# Substitutions in an antibody against CsgE

The target is curli production assembly/transport component CsgE from Prolixibacteraceae.

Target sequence: MEIEIDGLLVDDTKTKTGKDFYDLFYGSWEAPKDAKNFTITISEKPFRLSSTLIVVSINDTPVYQSVLQPRQDIVEGLSQDAISTTQSYLANYEEIMKQLNGDDMAGSGIF

Starting antibody Fv, numbered sequentially along each chain: VH: EVQLLESGGGLVQPGGSLRLSCAASGFTISSYTMSWVRQAPGKGLEWVSAIAFPLGFTYYADSVKGRFTISRDNSKNTLYLQMNSLRAEDTAVYYCAKLDEVELYWGQGTLVTVSS VL: DIQMTQSPSSLSASVGDRVTITCRASQSVYNKLNWYQQKPGKAPKLLIYAASFLESGVPSRFSGSGSGTDFTLTISSLQPEDFATYYCQQYRFGYLLTFGQGTKVEIK

This is the structural model for those sequences.
Amino acid sequence: MEIEIDGLLVDDTKTKTGKDFYDLFYGSWEAPKDAKNFTITISEKPFRLSSTLIVVSINDTPVYQSVLQPRQDIVEGLSQDAISTTQSYLANYEEIMKQLNGDDMAGSGIF
Amino acid sequence: EVQLLESGGGLVQPGGSLRLSCAASGFTISSYTMSWVRQAPGKGLEWVSAIAFPLGFTYYADSVKGRFTISRDNSKNTLYLQMNSLRAEDTAVYYCAKLDEVELYWGQGTLVTVSS
Amino acid sequence: DIQMTQSPSSLSASVGDRVTITCRASQSVYNKLNWYQQKPGKAPKLLIYAASFLESGVPSRFSGSGSGTDFTLTISSLQPEDFATYYCQQYRFGYLLTFGQGTKVEIK
Repeated sequence: MEIEIDGLLVDDTKTKTGKDFYDLFYGSWEAPKDAKNFTITISEKPFRLSSTLIVVSINDTPVYQSVLQPRQDIVEGLSQDAISTTQSYLANYEEIMKQLNGDDMAGSGIF
Repeated sequence: EVQLLESGGGLVQPGGSLRLSCAASGFTISSYTMSWVRQAPGKGLEWVSAIAFPLGFTYYADSVKGRFTISRDNSKNTLYLQMNSLRAEDTAVYYCAKLDEVELYWGQGTLVTVSS
Repeated sequence: DIQMTQSPSSLSASVGDRVTITCRASQSVYNKLNWYQQKPGKAPKLLIYAASFLESGVPSRFSGSGSGTDFTLTISSLQPEDFATYYCQQYRFGYLLTFGQGTKVEIK
């Protein structure tokens, strides 16, 4: 029985490499405990003539993009990097929204 | 057909100010991280500032922090760099650059010369 | 910050030579590395993206390889128009963009 992931993590990948990325992301993803309902979508888009971007979005806003290659070490590295990036984005976003209106959006952000 | 056109460079005295503009076409500026990169005469490329997709956070090299301000006007599809308290070491060609996931697209650059 | 170190800083070569330029990152950038060519008075031109993908319109004598921290740009048979300065640049998310110091390729 599949764990319910509707409204949290959506697989919109099209290729085997993209599906491999999604599976690695899904297998290691831990949503922040206090996070409100948000949707993460993992999708692909064509890039240049023969390359593909993997795209991770939070509520339709892209927060991570990378060129995929059908190499296990690259897909593993990119998925780990994407998890860290997405968790960092959510942590900063939720904290800012909890504290309120705007003033703390400036300065050193996500690195 | 992505195009970036920088303007606003020129000769200015130390301590002066200039505002650089970068008119973008072929893409929506707010959908990408936008950067300023400079190159002093005979030197390498130095990243100066960025305004990051998606939240619009701004970042600065230590050499310009507190003196330069990056901004954008999404209705005009234009990136700006306000440069205050200019110093001789700020003399460079300033490039506007679009960063999508894999590419810096570069403008032609605009020369800023800071000299007495 | 991720430091990018290019080698060599300059080299002299003849038309037809095979040229190899290396770039090392102080920590992994995965495949998020670009190579640029710059001629005097011109903006940098993208040659290679994502470490190994050839940009459209770039001659096939250019190739890139590597991942993680060690990257190589190769020109298989140098042509007169290839005398220029070459830069690597990393774009790992969450880090400030950084460039190698450049490699000037000069005619022998």

All structures here are modelled, and each effect is a computed estimate of interface quality rather than a measurement.

## Light asparagine 31 to phenylalanine and arginine 92 to asparagine

Light Asn31 hydrogen-bonds to the target's Val67 backbone and Gln69 and touches Ile74, while light Arg92 forms a salt bridge with target Asp81. What follows from replacing both?

The result is a large predicted loss, so the starting design remains the parent sequence. The variant cannot be placed reliably on the target. Lost polar contacts may be responsible, but neither substitution can be singled out.

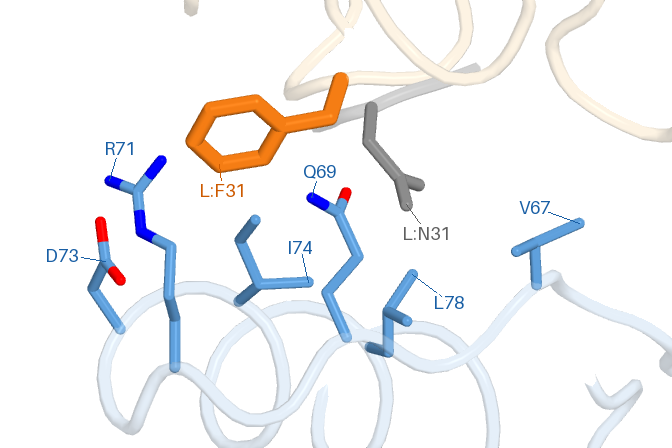
Light asparagine 31 to phenylalanine, overlaid on the earlier pose near target Val67, Gln69 and Ile74, with the old side chain gray, the new orange and the target blue. Here and below, any dashes link polar atoms that lie close in one sampled model; the description keeps to bonds found in a majority of the models.

## Light tyrosine 49 to methionine

This framework tyrosine lies against target Phe47, Arg48 and Val67 and hydrogen-bonds to Ser51. How does methionine compare?

Predicted binding is essentially unchanged, and the parent sequence stays. Methionine retains only the Phe47 contact, suggesting that the ring's other interactions are dispensable here.

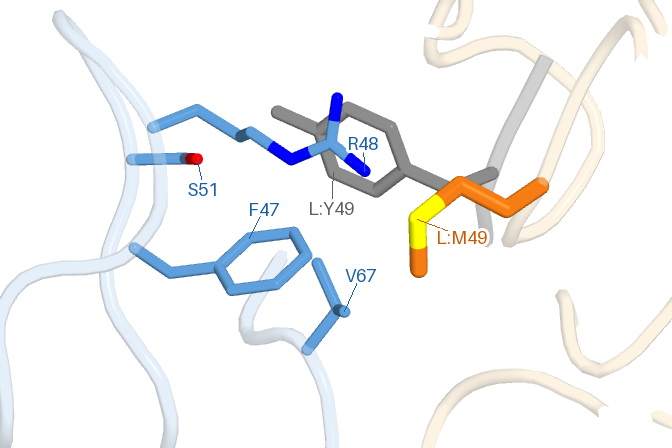
Light tyrosine 49 to methionine, beside target Phe47, Arg48, Ser51 and Val67.

## Heavy tyrosine 59 to glutamine

Heavy Tyr59 hydrogen-bonds to the backbone of target Gly109 and Ile110 and rests against Gly109 and Phe111. What does glutamine do in its place?

The substitution is computed to be neutral and is not kept. Glutamine still touches and hydrogen-bonds to Gly109, so the target's tail seems not to need a ring here.

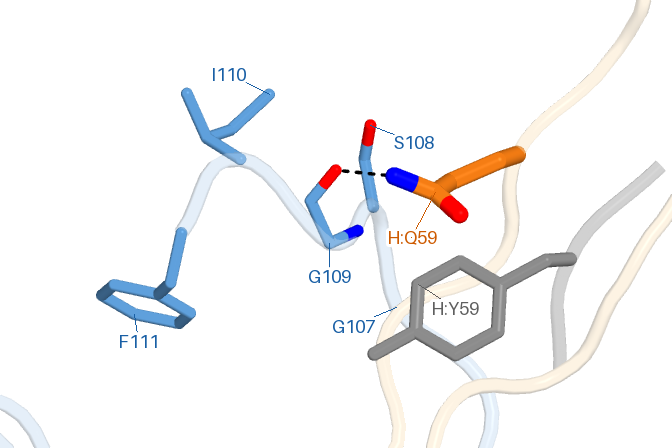
Heavy tyrosine 59 to glutamine, near target Gly109, Ile110 and Phe111.

## Light lysine 32 to arginine and leucine 96 to proline

Light Lys32 touches target Tyr64 and hydrogen-bonds to Ser66 and the Gln65 backbone; light Leu96 only grazes target Phe111. How does this pair fare?

It is predicted to bind more tightly and becomes the parent sequence. Arginine preserves the hydrogen bonds but leaves Tyr64, and proline makes no lasting target contact. Proline might stiffen CDR-L3, but the contacts neither explain the gain nor apportion it.

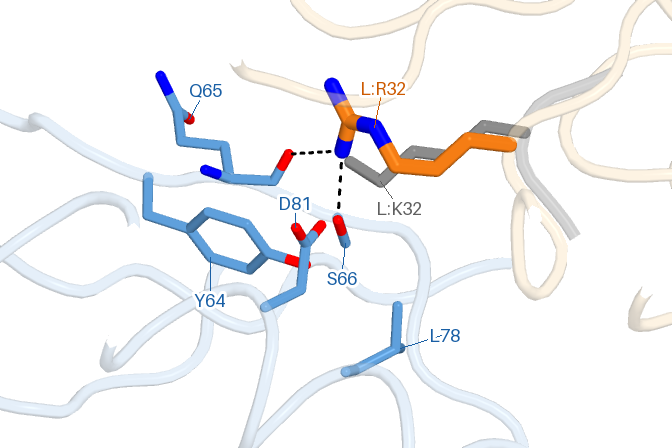
Light lysine 32 to arginine, beside target Tyr64, Gln65 and Ser66.

## Light tyrosine 49 to tryptophan and phenylalanine 93 to proline

Light Tyr49 meets target Phe47, Arg48, Ser51 and Val67, and light Phe93 lies against target Tyr64 and Thr85. What is the effect of changing both rings?

This variant is a much poorer predicted binder and is dropped. Tryptophan merely brushes Arg48 and Ser51, while proline keeps Tyr64 but loses Thr85. Either an ill-fitting larger ring at 49 or the missing ring at 93 could be the cause.

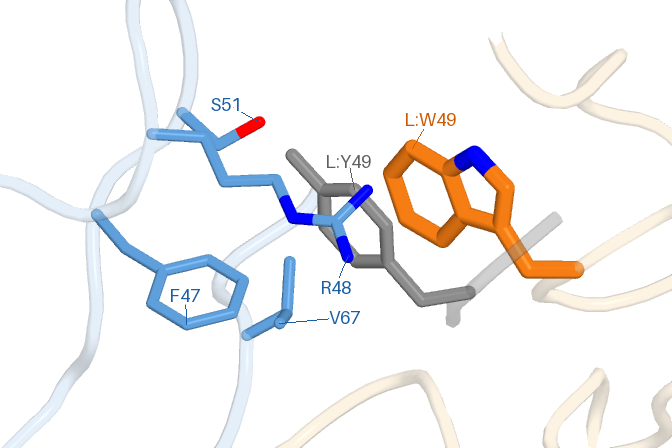
Light tyrosine 49 to tryptophan, near target Phe47, Arg48, Ser51 and Val67.

## Light asparagine 31 to glycine

Light Asn31 still engages target Val67, Gln69 and Ile74. What happens without its side chain?

The variant is predicted to bind more weakly, so asparagine stays. Glycine only skims Gln69, and neighboring light Tyr30 loses target Leu78 and Asp81. The amide's hydrogen bonds probably position CDR-L1, which also fits the earlier step involving phenylalanine.

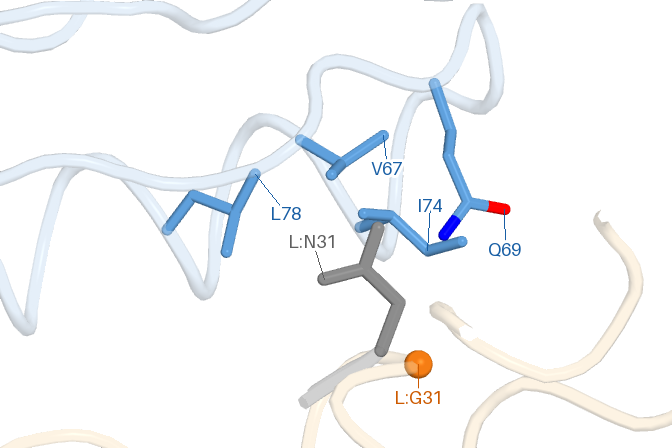
Light asparagine 31 to glycine, beside target Val67, Gln69 and Ile74.

## Heavy phenylalanine 57 to arginine

In CDR-H2, heavy Phe57 sits against Asn92 and Ile96 on a target helix. How does a charged side chain perform there?

Arginine outperforms phenylalanine in silico and joins the parent sequence. It keeps Asn92 and gives up Ile96. A long polar side chain may suit asparagine better, though the contacts show no clear reason.

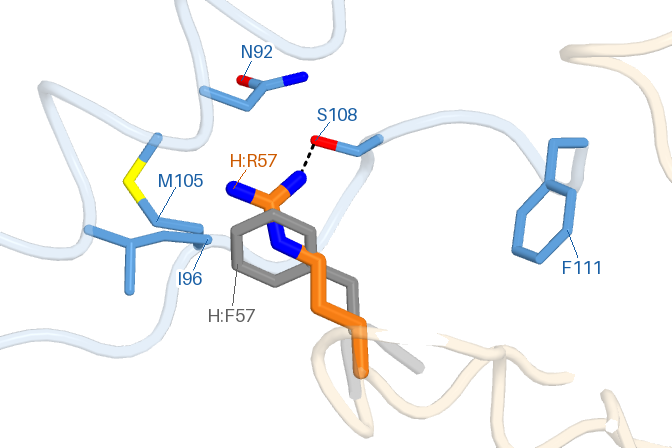
Heavy phenylalanine 57 to arginine, near target Asn92 and Ile96.

## Heavy threonine 58 to lysine

Heavy Thr58 has no consistent contact with the target. Does lysine change anything?

The prediction hardly moves, and threonine is retained. Lysine makes no stable contact either, which probably explains the indifference, although heavy Arg57 slips off target Asn92.

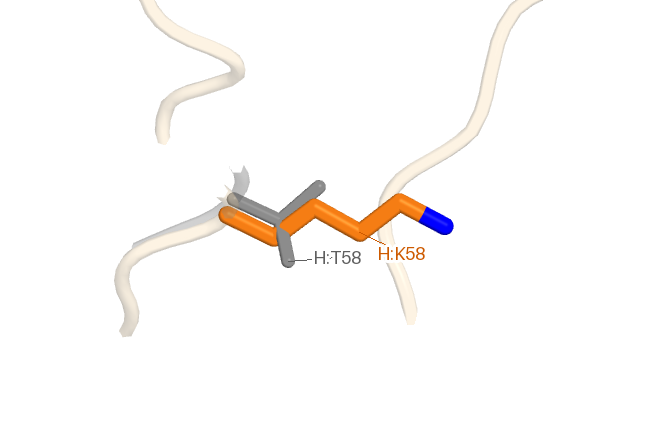
Heavy threonine 58 to lysine, with the old binder overlaid on the new pose and no target residue close enough to draw.

## Heavy tyrosine 59 to threonine and tyrosine 105 to aspartate

Heavy Tyr59 now touches target Ile110, and heavy Tyr105 just reaches target Arg48. How much do these rings matter?

The variant performs about equally in silico and is not carried forward. Threonine meets target Ser108 instead, and aspartate forms no steady contact, even with Arg48. Both positions appear peripheral.

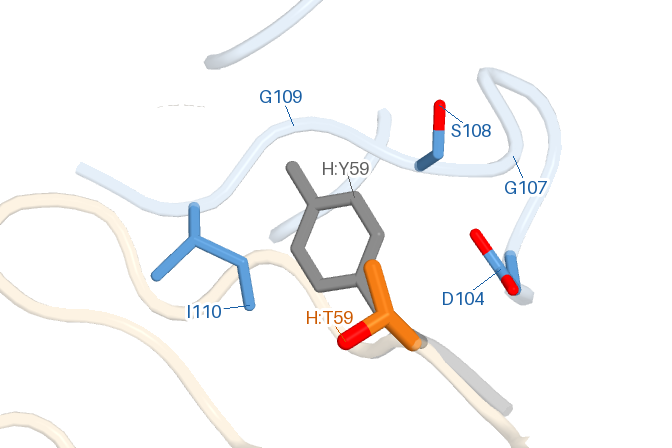
Heavy tyrosine 59 to threonine, near target Ser108, Gly109 and Ile110.

## Heavy arginine 57 to glutamate and light phenylalanine 53 to arginine

Heavy Arg57 touches target Asn92, while light Phe53 covers target Ser51, Val67 and Gln69. What do the new charges bring?

They are computed to be strongly unfavorable, and the parent sequence stands. The pose shifts, glutamate finds no stable partner, and the new arginine only skirts the ring's former patch. Glutamate may be repelled by this acidic target, or Val67 may need nonpolar cover; this step cannot separate the two.

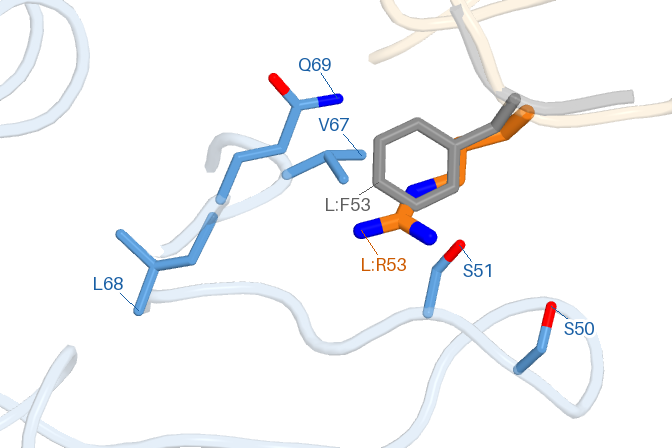
Light phenylalanine 53 to arginine, beside target Ser51, Val67 and Gln69.

## Light tyrosine 95 to histidine

Light Tyr95, in CDR-L3, makes no persistent target contact. How does histidine compare?

There is no appreciable predicted change, so this step is not adopted. Histidine grazes target Phe111, apparently too lightly to matter.

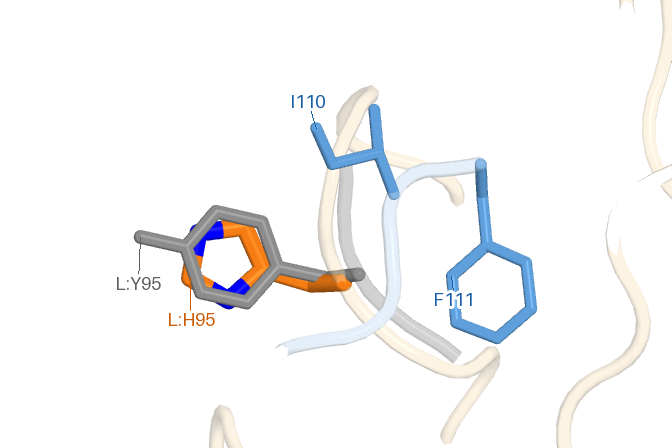
Light tyrosine 95 to histidine, near target Ile110 and Phe111.

## Light phenylalanine 93 to tyrosine

Light Phe93 rests against Tyr64 on a target strand and Thr85 on a target helix. What does an added hydroxyl do?

It yields a predicted gain and enters the parent sequence. Tyrosine preserves the ring's packing and adds a hydrogen bond to the target's Gln65 backbone, the likely source of the benefit.

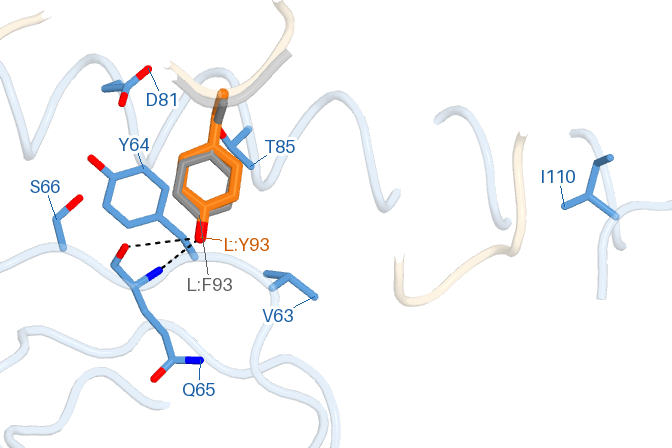
Light phenylalanine 93 to tyrosine, beside target Tyr64, Gln65 and Thr85.

## Light phenylalanine 53 to tyrosine and tyrosine 93 to leucine

Light Phe53 contacts target Ser51, Val67 and Gln69, and light Tyr93 engages target Tyr64, Gln65 and Thr85. How do these substitutions fare together?

The variant badly underperforms in silico and is discarded. Light Tyr53 keeps the same partners, but leucine holds only Tyr64, and heavy Glu101 loses target Lys45, Phe47 and Leu53. The contacts cast suspicion on leucine without isolating it.

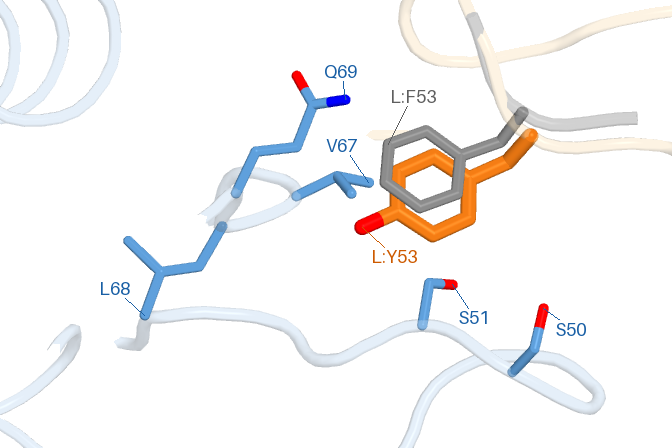
Light phenylalanine 53 to tyrosine, near target Ser51, Val67 and Gln69.

## Light tyrosine 30 to glutamate

Light Tyr30 lies along a target helix at Gly77, Leu78 and Asp81. What happens with an acid here?

The variant is predicted to bind far more weakly, so tyrosine remains. Glutamate keeps only Gly77 and brings its negative charge close to Asp81. Repulsion and lost packing probably both contribute.

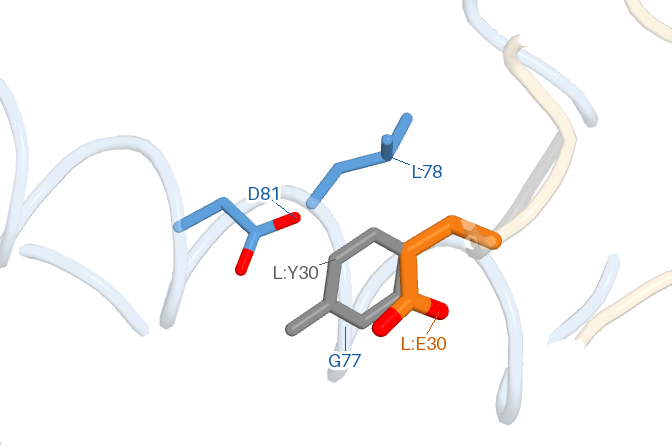
Light tyrosine 30 to glutamate, beside target Gly77, Leu78 and Asp81.

## Light phenylalanine 53 to tyrosine

Light Phe53 sits over target Ser51, Val67 and Gln69. What does tyrosine do on its own?

Predicted binding holds level, and the parent sequence is unchanged. Tyrosine covers the same patch, so either ring seems to serve. This points to leucine at light 93 as the main cause of the earlier paired loss.

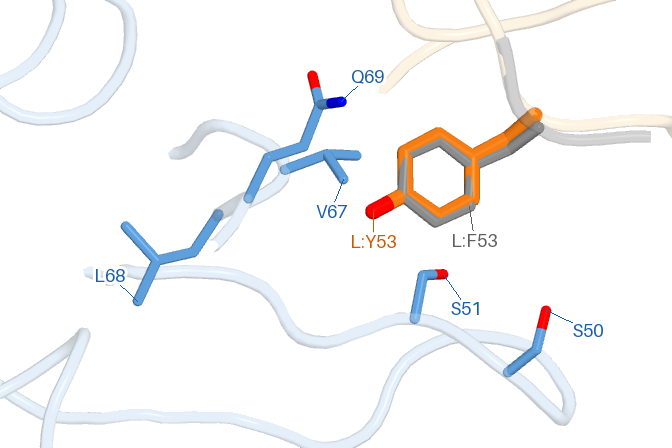
Light phenylalanine 53 to tyrosine, with target Ser51, Val67 and Gln69.

## Heavy glutamate 101 to valine and light tyrosine 95 to histidine

In CDR-H3, heavy Glu101 forms a salt bridge with target Lys45 and presses against Phe47 and Leu53; light Tyr95 has no regular partner. What results from replacing both?

The variant is a better predicted binder, and both substitutions are kept. Valine gives up the salt bridge but contacts Phe47, Leu53 and Gln65, while histidine again brushes Phe111. Since histidine alone was neutral in an earlier parent sequence, valine probably drives the gain by matching a largely hydrophobic patch.

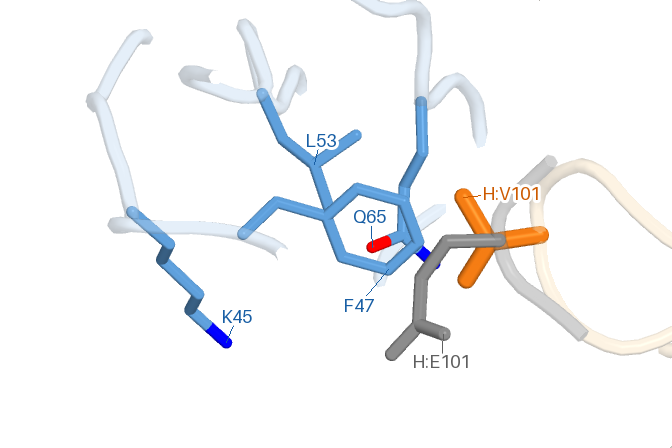
Heavy glutamate 101 to valine, near target Lys45, Phe47, Leu53 and Gln65.

## The resulting antibody

This last variant is the best overall and is predicted to bind far more tightly than the starting design, with a confidently modelled interface. It carries heavy Arg57 and Val101 and light Arg32, Tyr93, His95 and Pro96.

Final sequence: VH: EVQLLESGGGLVQPGGSLRLSCAASGFTISSYTMSWVRQAPGKGLEWVSAIAFPLGRTYYADSVKGRFTISRDNSKNTLYLQMNSLRAEDTAVYYCAKLDVVELYWGQGTLVTVSS VL: DIQMTQSPSSLSASVGDRVTITCRASQSVYNRLNWYQQKPGKAPKLLIYAASFLESGVPSRFSGSGSGTDFTLTISSLQPEDFATYYCQQYRYGHPLTFGQGTKVEIK

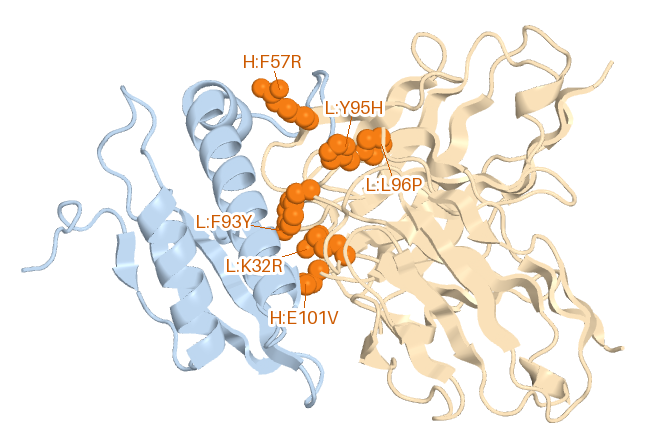
The whole final complex, with the target pale blue, the antibody pale orange and the side chains that differ from the start as orange spheres.

## What CsgE wants from a binder

The predictions favor a light chain that combines aromatic packing with hydrogen bonds to the target's Tyr64–Val67 strand. Light 93 does best as tyrosine, spanning target Tyr64 and Thr85 while bonding to the Gln65 backbone. Light Tyr30 covers the target helix at Gly77–Asp81, light Asn31 holds target Val67 and Gln69, and light 53 accepts phenylalanine or tyrosine over target Val67. Light Arg32 and Pro96 are favored as a pair.

On the heavy chain, the predictions favor arginine at 57, which hydrogen-bonds to target Asn92 in the final model, and probably a small hydrophobic residue at 101 against target Phe47 and Leu53. Heavy Glu103 and light Glu55 form salt bridges with target Arg48, though neither was varied. Heavy 58, 59 and 105 tolerate the changes tried, and light 49 tolerates methionine.

The predictions argue against an acid at light 30 near target Asp81, removing the amide at light 31, and giving up the ring at light 93. Tryptophan at light 49, arginine at light 53, asparagine at light 92 and glutamate at heavy 57 are suspect, but each appears only within an unfavorable pair.